# Designing an antibody Fv against SsgA

The target was the sporulation protein SsgA.

Target sequence: MHALTTPITMRLITGERHTRDLDVAWSYRPDDPCVISLDFRGSGSDAVWELSRDLLAAGVRTPAGEGDVHVSPFDGTRTLIALGGVEGVALLAVRTEELDRFLAATDELVPAGSEHSRIDWDHDLARLLAG

Starting Fv, with the heavy and light chains each numbered sequentially: VH: EVQLQQSGAELVKPGASVKLSCTASGFLILMMQIHWVKQRPEKGLEWIGRIYSVLGSIKYDPKFQDKATITADTSSNTAYLQLSSLTSEDTAVYYCAGQAGNGFNYWGQGTTLTVSS VL: DIQMTQSPASLSASVGETVTITCRASGNIDNELAWYQQKQGKSPQLLVYNANTLADGVPSRFSGSGSGTQYSLKINSLQPEDFGSYYCQHYNDNSVTFGGGTKLEIK

This is the structural model for those sequences.
Amino acid sequence: MHALTTPITMRLITGERHTRDLDVAWSYRPDDPCVISLDFRGSGSDAVWELSRDLLAAGVRTPAGEGDVHVSPFDGTRTLIALGGVEGVALLAVRTEELDRFLAATDELVPAGSEHSRIDWDHDLARLLAG
Amino acid sequence: EVQLQQSGAELVKPGASVKLSCTASGFLILMMQIHWVKQRPEKGLEWIGRIYSVLGSIKYDPKFQDKATITADTSSNTAYLQLSSLTSEDTAVYYCAGQAGNGFNYWGQGTTLTVSS
Amino acid sequence: DIQMTQSPASLSASVGETVTITCRASGNIDNELAWYQQKQGKSPQLLVYNANTLADGVPSRFSGSGSGTQYSLKINSLQPEDFGSYYCQHYNDNSVTFGGGTKLEIK
Repeated sequence: MHALTTPITMRLITGERHTRDLDVAWSYRPDDPCVISLDFRGSGSDAVWELSRDLLAAGVRTPAGEGDVHVSPFDGTRTLIALGGVEGVALLAVRTEELDRFLAATDELVPAGSEHSRIDWDHDLARLLAG
Repeated sequence: EVQLQQSGAELVKPGASVKLSCTASGFLILMMQIHWVKQRPEKGLEWIGRIYSVLGSIKYDPKFQDKATITADTSSNTAYLQLSSLTSEDTAVYYCAGQAGNGFNYWGQGTTLTVSS
Repeated sequence: DIQMTQSPASLSASVGETVTITCRASGNIDNELAWYQQKQGKSPQLLVYNANTLADGVPSRFSGSGSGTQYSLKINSLQPEDFGSYYCQHYNDNSVTFGGGTKLEIK
């Protein structure tokens, strides 16, 4: 199965009327089917974030949060993603159509609801037997 | 799931001020618009204003511009409505409502304010 | 400023009937309109947004329609749980205006 990687521009909201566009590499691997990676290293950051695919899909339609990640509709054309903890939160807007297109591409590789049948359970079994 | 919990009922005298609260759980108020709505007994709904903390934006209906002050504390996930110079016309149930995208999707249970001498 | 005129102010109907509530705006609002239901002693609940989009979990017997200055909420085959008050709402980035409400009562 081929990994999926695409650049998507995200808008970092840094204050009232202050924004900065970032080119973020979004990637998905069928052998890690529950996770979408956001790679910010091309934008001068050392950060790579791993987000739940299900959380992203839910957050496009209605506010959804899990741990340090929150996703919600922002306006009629963009989705808002909050990354981070109580002392600092990065607020990023992404065009909803681009997010939806990426999620649809991941669904073509591993349909939603079938993720666990595609997980490398030999690896999981080996870990269980070692412990 | 998103829930909005409002502070308890208030009984106050004319001329006083009151500060009502609306605490969110299950999501960040930083990322949603929080609206305040007044409903007098057997009356309709009146929009007071809203705060959208991600944009640092606060808007008021002109009718309430000199009556109401809306604030939020994102660290406690709580929005506030302060009402000043209270009169009997301020006796009402006050709702907070959350908007993420379209329409007011989430509503608090309401806070009853009674202004009585 | 946009003013919303909602009619009728009250309406009596029997279970199983179809009813229509209307809302007229003082100017074109480009489908920036929502409908809410409020049962006695409860908070309002969103039914319809953007004039014709059903909110999640709302039964398909509810529908919104209209454009420009004239909008309607239709309730097909009324159920006992549908009785209560209904409000239209115009919204934009700067302001929100509710209609005067319609009390829907069992005949």

Nothing here was measured in the laboratory: every structure and every effect on binding is a computational prediction.

## Across the antibody loops

The first candidate, heavy L28D + heavy G101R + light D56S, showed a large loss in predicted binding relative to the starting design, which served as the baseline. Heavy Leu28 had rested against target His70, heavy Gly101 had grazed target Pro73, and light Asp56 had made no lasting contact. The candidate could not be placed reliably, so its contacts were unknown. Putting charges at both contacting sites may have been costly, but the edits could not be separated.

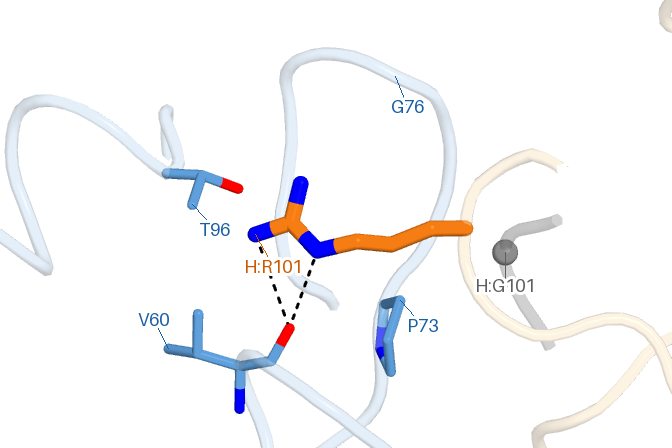
Heavy G101R is shown near target Pro73 and Gly76, with the old side chain in gray, the new one in orange and target residues in blue. Only one of the repeated predictions is pictured each time, with dashes for its possible hydrogen bonds; the text follows the consensus of the predictions, so the two can differ.

Heavy L28Y + heavy L55F + heavy G56A seemed to diminish predicted affinity sharply. In the baseline, heavy Leu28 lay against target His70, heavy Leu55 against target Phe74, and heavy Gly56 just reached target Glu16. Each edit added bulk, and no dependable binding arrangement emerged. Crowding was one possible cause, though no single edit could be blamed.

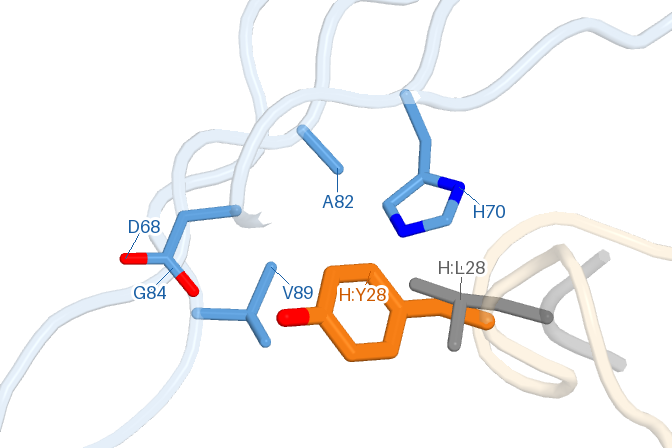
Heavy L28Y is shown with target Asp68, His70, Ala82 and Val89.

For heavy Y52I + heavy G56R + heavy A100W, computed affinity was far lower than the baseline's. Heavy Tyr52 had leaned on target Phe74 and hydrogen-bonded to its backbone, heavy Ala100 had met target Pro63, and heavy Gly56 had skimmed target Glu16. Isoleucine offers neither a ring nor a hydroxyl, and the other edits put large side chains in place of tiny ones. With the candidate's position uncertain, any of these could have mattered.

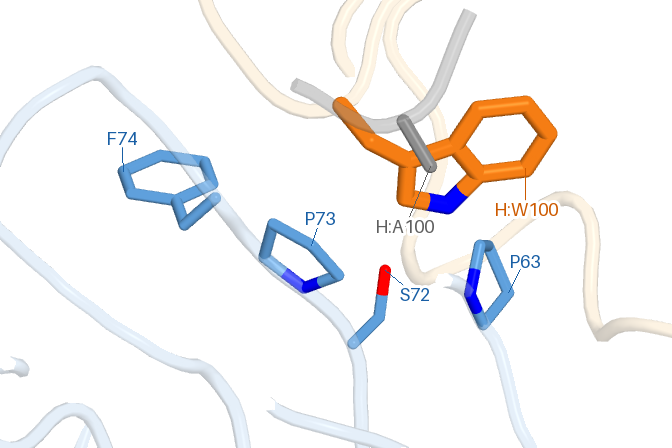
Heavy A100W is shown with target Pro63, Ser72, Pro73 and Phe74.

## Heavy CDR-H2 and CDR-H3

Binding was next modelled for heavy S53D alone, and the result was a loss relative to the baseline. Heavy Ser53 had no steady contact with the target, yet the aspartate version could not be placed with confidence. The contacts did not explain this, although an indirect effect on the loop was possible.

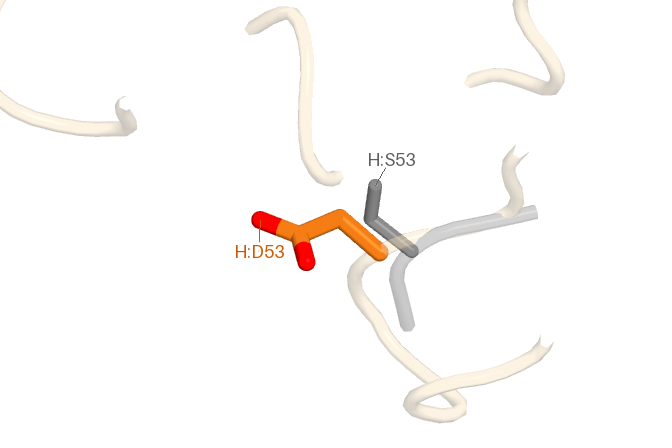
Heavy S53D is shown with no target residue close enough to draw.

Heavy Y52R appeared to reduce predicted affinity greatly. It removed the ring and the hydrogen bond with which heavy Tyr52 had engaged target Phe74, and left no trustworthy model of the complex. Because this edit stood alone, the loss belonged to position 52. A flexible, charged arginine was presumably a poor substitute for tyrosine beside a nonpolar ring.

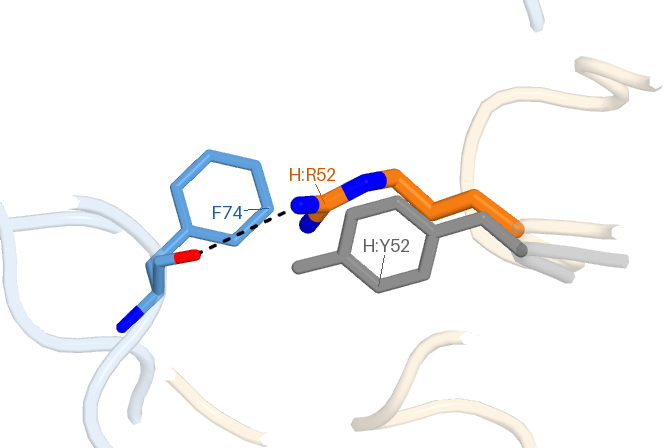
Heavy Y52R is shown beside target Phe74.

With heavy Y106R, expected affinity was lower than the baseline's. Heavy Tyr106 had only brushed target Thr62 and Pro63, but the arginine version found no well-defined position on the target. Even this light contact may have been useful, since aromatic rings sit comfortably against proline. The starting design remained the baseline.

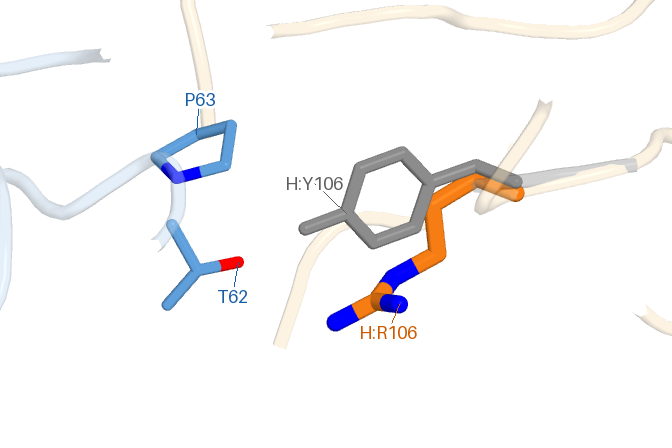
Heavy Y106R is shown near target Thr62 and Pro63.

## Heavy CDR-H1 and the patch around target Pro63

Modelling the binding of heavy F27L + heavy L28E + heavy A100Q gave a large loss against the baseline. Heavy Phe27 had spread across target Pro63, Ala64, His70 and Ser72, with heavy Leu28 also on His70 and heavy Ala100 on Pro63. The edits removed the ring and made its partners on this patch polar, plausibly weakening a shared nonpolar surface. The new contacts could not be established.

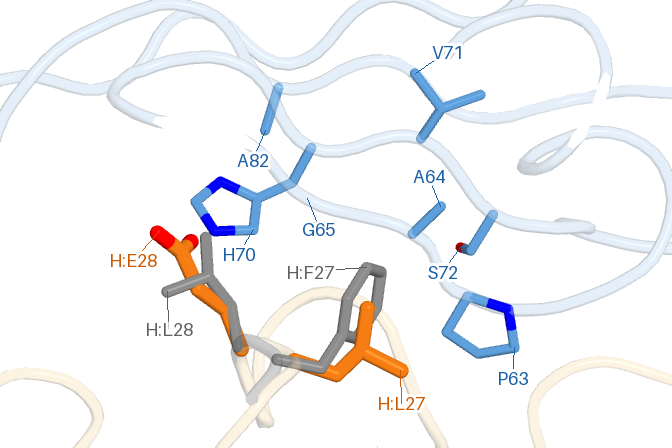
Heavy F27L + heavy L28E is shown laid onto the baseline's pose, near target Pro63, Ala64, His70 and Ser72.

Heavy M32L seemed to enhance predicted affinity. Heavy Met32 had made no lasting contact, whereas leucine just reached target Pro63. Heavy Val2, in the framework, also settled against Pro63, while heavy Met31 lost touch with target Ile81. The direct contact was faint, so the less flexible leucine may have helped mainly by seating its surroundings. This candidate became the baseline.

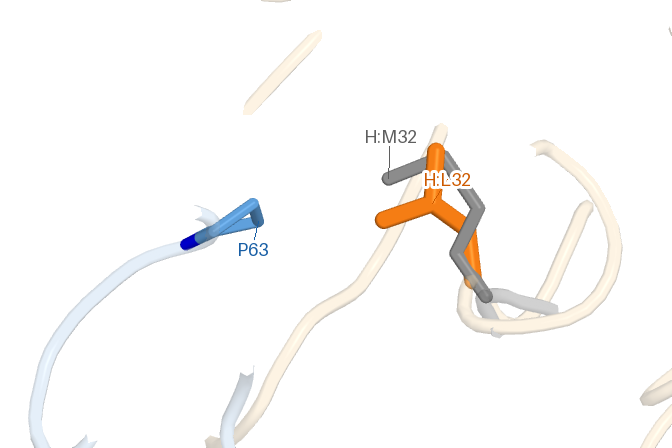
Heavy M32L is shown beside target Pro63.

For heavy F27M, computed affinity was much lower than the new baseline's. Methionine kept the contacts with target Pro63, Ala64 and His70 but missed Val71 and Ser72, which phenylalanine had reached. Heavy Val2 also came away from Pro63. Being hydrophobic was apparently not enough here: a thin, flexible chain probably could not cover the patch as a broad, flat ring did.

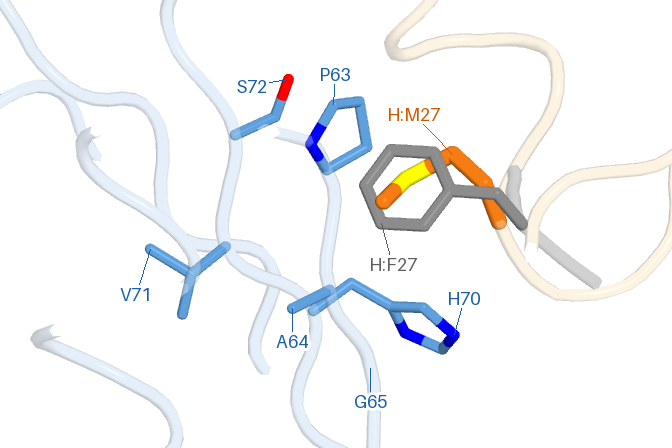
Heavy F27M is shown with target Pro63, Ala64, His70, Val71 and Ser72.

## Heavy-chain contacts with the target's strands and loops

When binding was computed for heavy M31Q + heavy V54W + heavy G56H, the result was a steep loss relative to the baseline. Heavy Met31 had nestled against target His70, Val71, Leu80 and Ala82, heavy Val54 against target Leu80 and Leu91, and heavy Gly56 had been at the edge of target Glu16. No reliable complex was obtained. A polar amide on this largely nonpolar surface, or added bulk in CDR-H2, could have been responsible.

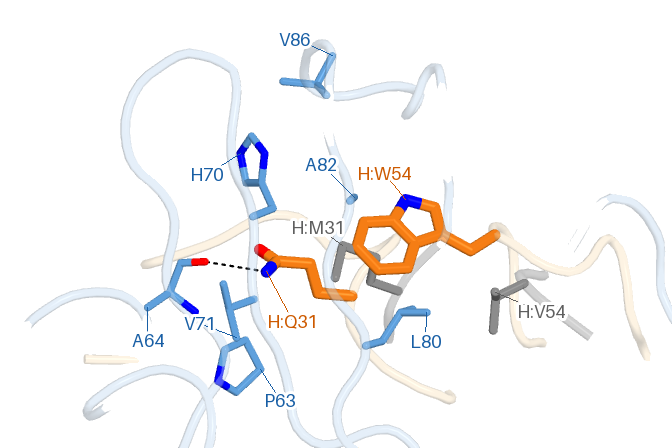
Heavy M31Q + heavy V54W is shown with target His70, Val71, Leu80 and Ala82.

Heavy I29L + heavy G56D + heavy N105A appeared to raise predicted affinity. Heavy positions 29 and 105 had no steady target contact before or after. Heavy Asp56 grazed target Gly15 as well as Glu16, and heavy Phe27 lost its contact with target Val71. These changes did not explain the gain, particularly as aspartate and glutamate carry the same charge. All three edits were carried into the baseline, with none individually credited.

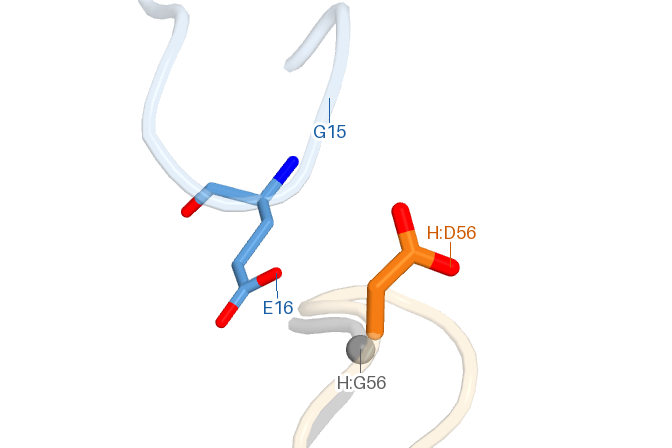
Heavy G56D is shown near target Gly15 and Glu16.

With heavy Y52F + heavy L55R + heavy Y106N, expected affinity fell far below the baseline's. Heavy Phe52 still met target Phe74 but could not hydrogen-bond to its backbone. Heavy Arg55 also kept that neighbor and formed a salt bridge with target Asp75, although it came close to the like-charged target Arg78. Heavy Val54 gained contact with Phe74. Meanwhile, heavy Asn106 left the target, whereas tyrosine in this baseline had hydrogen-bonded to target Thr62 and rested on Pro63. The new salt bridge evidently did not make up for the combined costs.

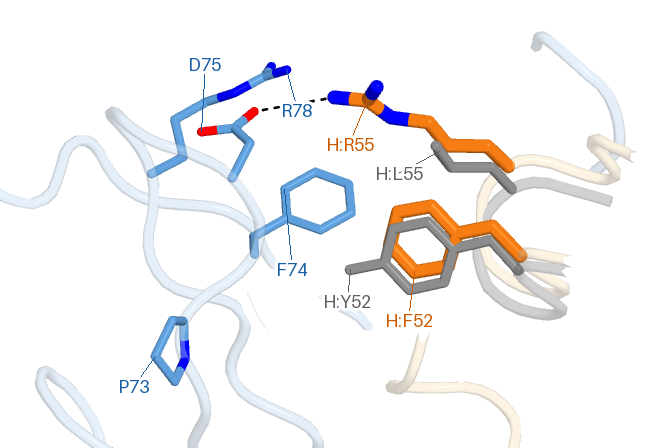
Heavy L55R + heavy Y52F is shown with target Phe74, Asp75 and Arg78.

Binding was then modelled for heavy F27L by itself, and the result was a large loss against the baseline. Where heavy Phe27 had covered target Pro63, Ala64, His70 and Ser72, leucine gave no convincing arrangement. This isolated an edit previously tried only in combination. Together with the methionine result, it suggested that the size and flatness of the ring mattered.

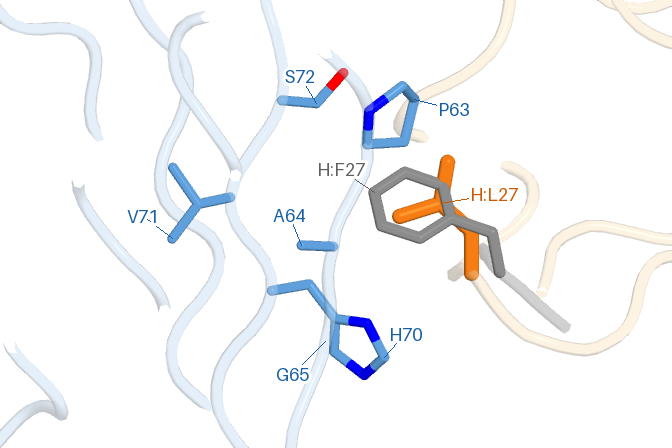
Heavy F27L is shown with target Pro63, Ala64, His70 and Ser72.

Heavy M31W + heavy Y52K + heavy Y106H seemed to weaken predicted affinity severely. The edits replaced heavy Met31 on target His70, Val71, Leu80 and Ala82, heavy Tyr52 on target Phe74, and heavy Tyr106 on target Thr62 and Pro63. The candidate's placement was too uncertain to read contacts from. Tryptophan may have been too bulky, but both tyrosines had already proved sensitive to single edits, so its share was unknown.

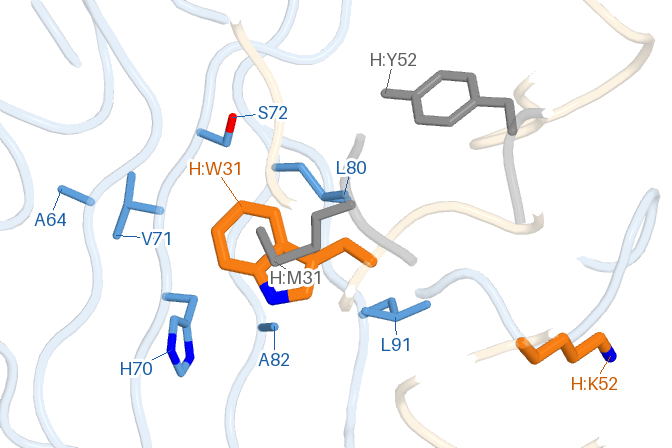
Heavy M31W + heavy Y52K is shown with target His70, Val71, Leu80 and Ala82.

## Around target Leu91 and His70

For heavy L30W + heavy V54A + light A55Q, computed affinity was higher than the baseline's. Heavy Leu30 had reached only target Leu91, whereas tryptophan extended across Ala82, Val89 and Leu91. Heavy Val54 had lain against target Leu80 and Leu91, but alanine merely skimmed Leu91. Light position 55 made no steady contact in either form.

Nearby, heavy Leu55 gained contact with target Glu16, and heavy Ser57 hydrogen-bonded to it. Heavy Met31 withdrew from target Val71 and Leu80, and heavy Tyr52 lost its hydrogen bond to the target Phe74 backbone. One reading was that the broad ring covered the nonpolar strands better while alanine made room, but neither edit was tested alone. All three edits entered the baseline.

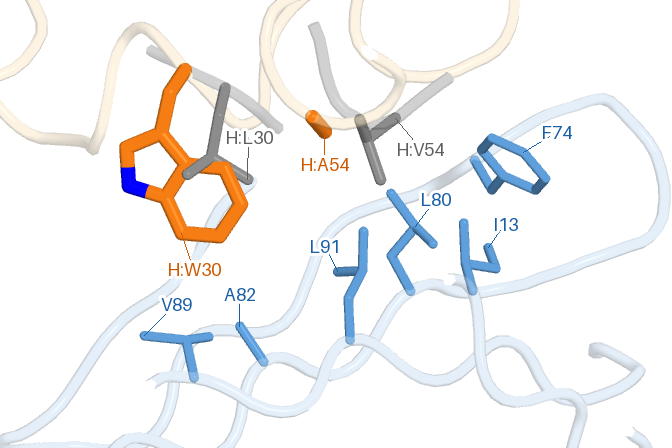
Heavy V54A + heavy L30W is shown with target Leu80, Ala82, Val89 and Leu91.

Modelled binding for heavy L28Y + heavy N102H + heavy Y106S showed a large loss relative to that baseline. Heavy Tyr28 lay on target His70 as leucine had. Heavy His102 pressed against target Gly76, where asparagine had only grazed Asp75 and Gly76. Heavy Ser106, however, kept neither the hydrogen bond to target Thr62 nor the contact with Pro63. The Fv shifted on the target, and heavy Met31 regained target Leu80. Losing Tyr106 was a plausible cause, though the other edits could also have contributed.

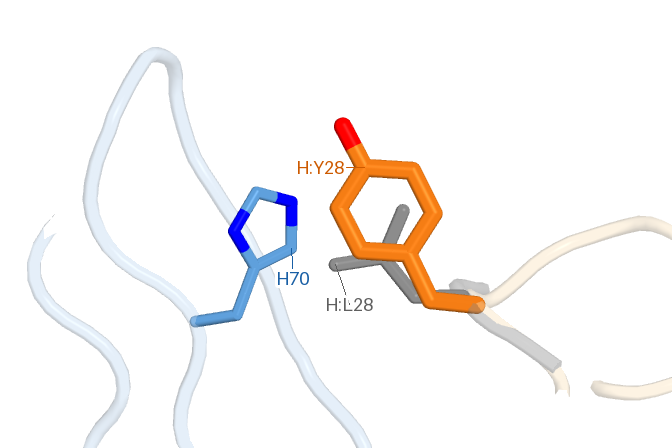
Heavy L28Y is shown beside target His70.

## The resulting interface

The best design overall carried heavy I29L + L30W + M32L + V54A + G56D + N105A and light A55Q. Its predicted binding was far better than the starting design's, and its interface was modelled with confidence.

Final sequence: VH: EVQLQQSGAELVKPGASVKLSCTASGFLLWMLQIHWVKQRPEKGLEWIGRIYSALDSIKYDPKFQDKATITADTSSNTAYLQLSSLTSEDTAVYYCAGQAGNGFAYWGQGTTLTVSS VL: DIQMTQSPASLSASVGETVTITCRASGNIDNELAWYQQKQGKSPQLLVYNANTLQDGVPSRFSGSGSGTQYSLKINSLQPEDFGSYYCQHYNDNSVTFGGGTKLEIK

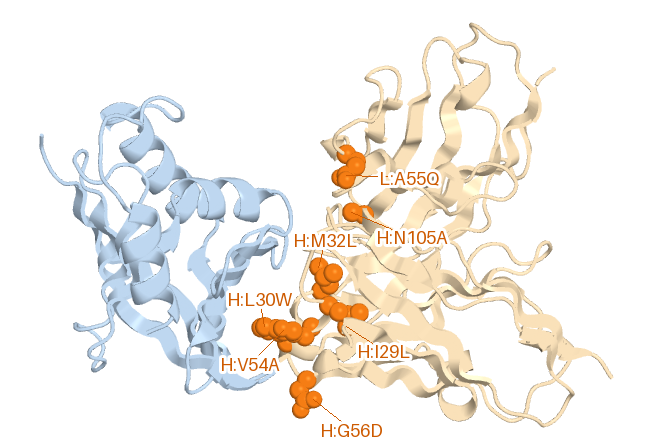
The whole final complex is shown with the target in pale blue, the binder in pale orange and side chains that differ from the start as orange spheres.

## What SsgA wants from a binder

The predictions favored a largely nonpolar interface carried by the heavy chain. The clearest preferences were phenylalanine at heavy 27, across target Pro63, Ala64, His70 and Ser72, and tyrosine at heavy 52 and 106. Heavy Tyr52 lay on target Phe74, and its hydrogen bond appeared dispensable. Heavy Tyr106 combined a ring on target Pro63 with a hydrogen bond to Thr62. Heavy Val2 and Ala100 also bordered Pro63, and leucine was preferred to methionine at nearby heavy 32.

On the target's strands, the predictions favored a large aromatic at heavy 30, over target Ala82, Val89 and Leu91, together with a small residue at heavy 54, though only as part of a combination. Heavy Leu28 and Met31 supplied nonpolar contact with target His70, and heavy Leu55 met target Ile13, Glu16 and Phe74. Target Glu16 provided a polar anchor, with hydrogen bonds to heavy Ser57 and the heavy Leu55 backbone and a salt bridge to heavy Lys59.

The predictions argued against methionine or leucine at heavy 27, arginine at heavy 52 or 106, and aspartate at heavy 53. Replacements at heavy 28, 31, 55 and 100 appeared only in losing combinations, so the evidence for keeping those residues was weaker.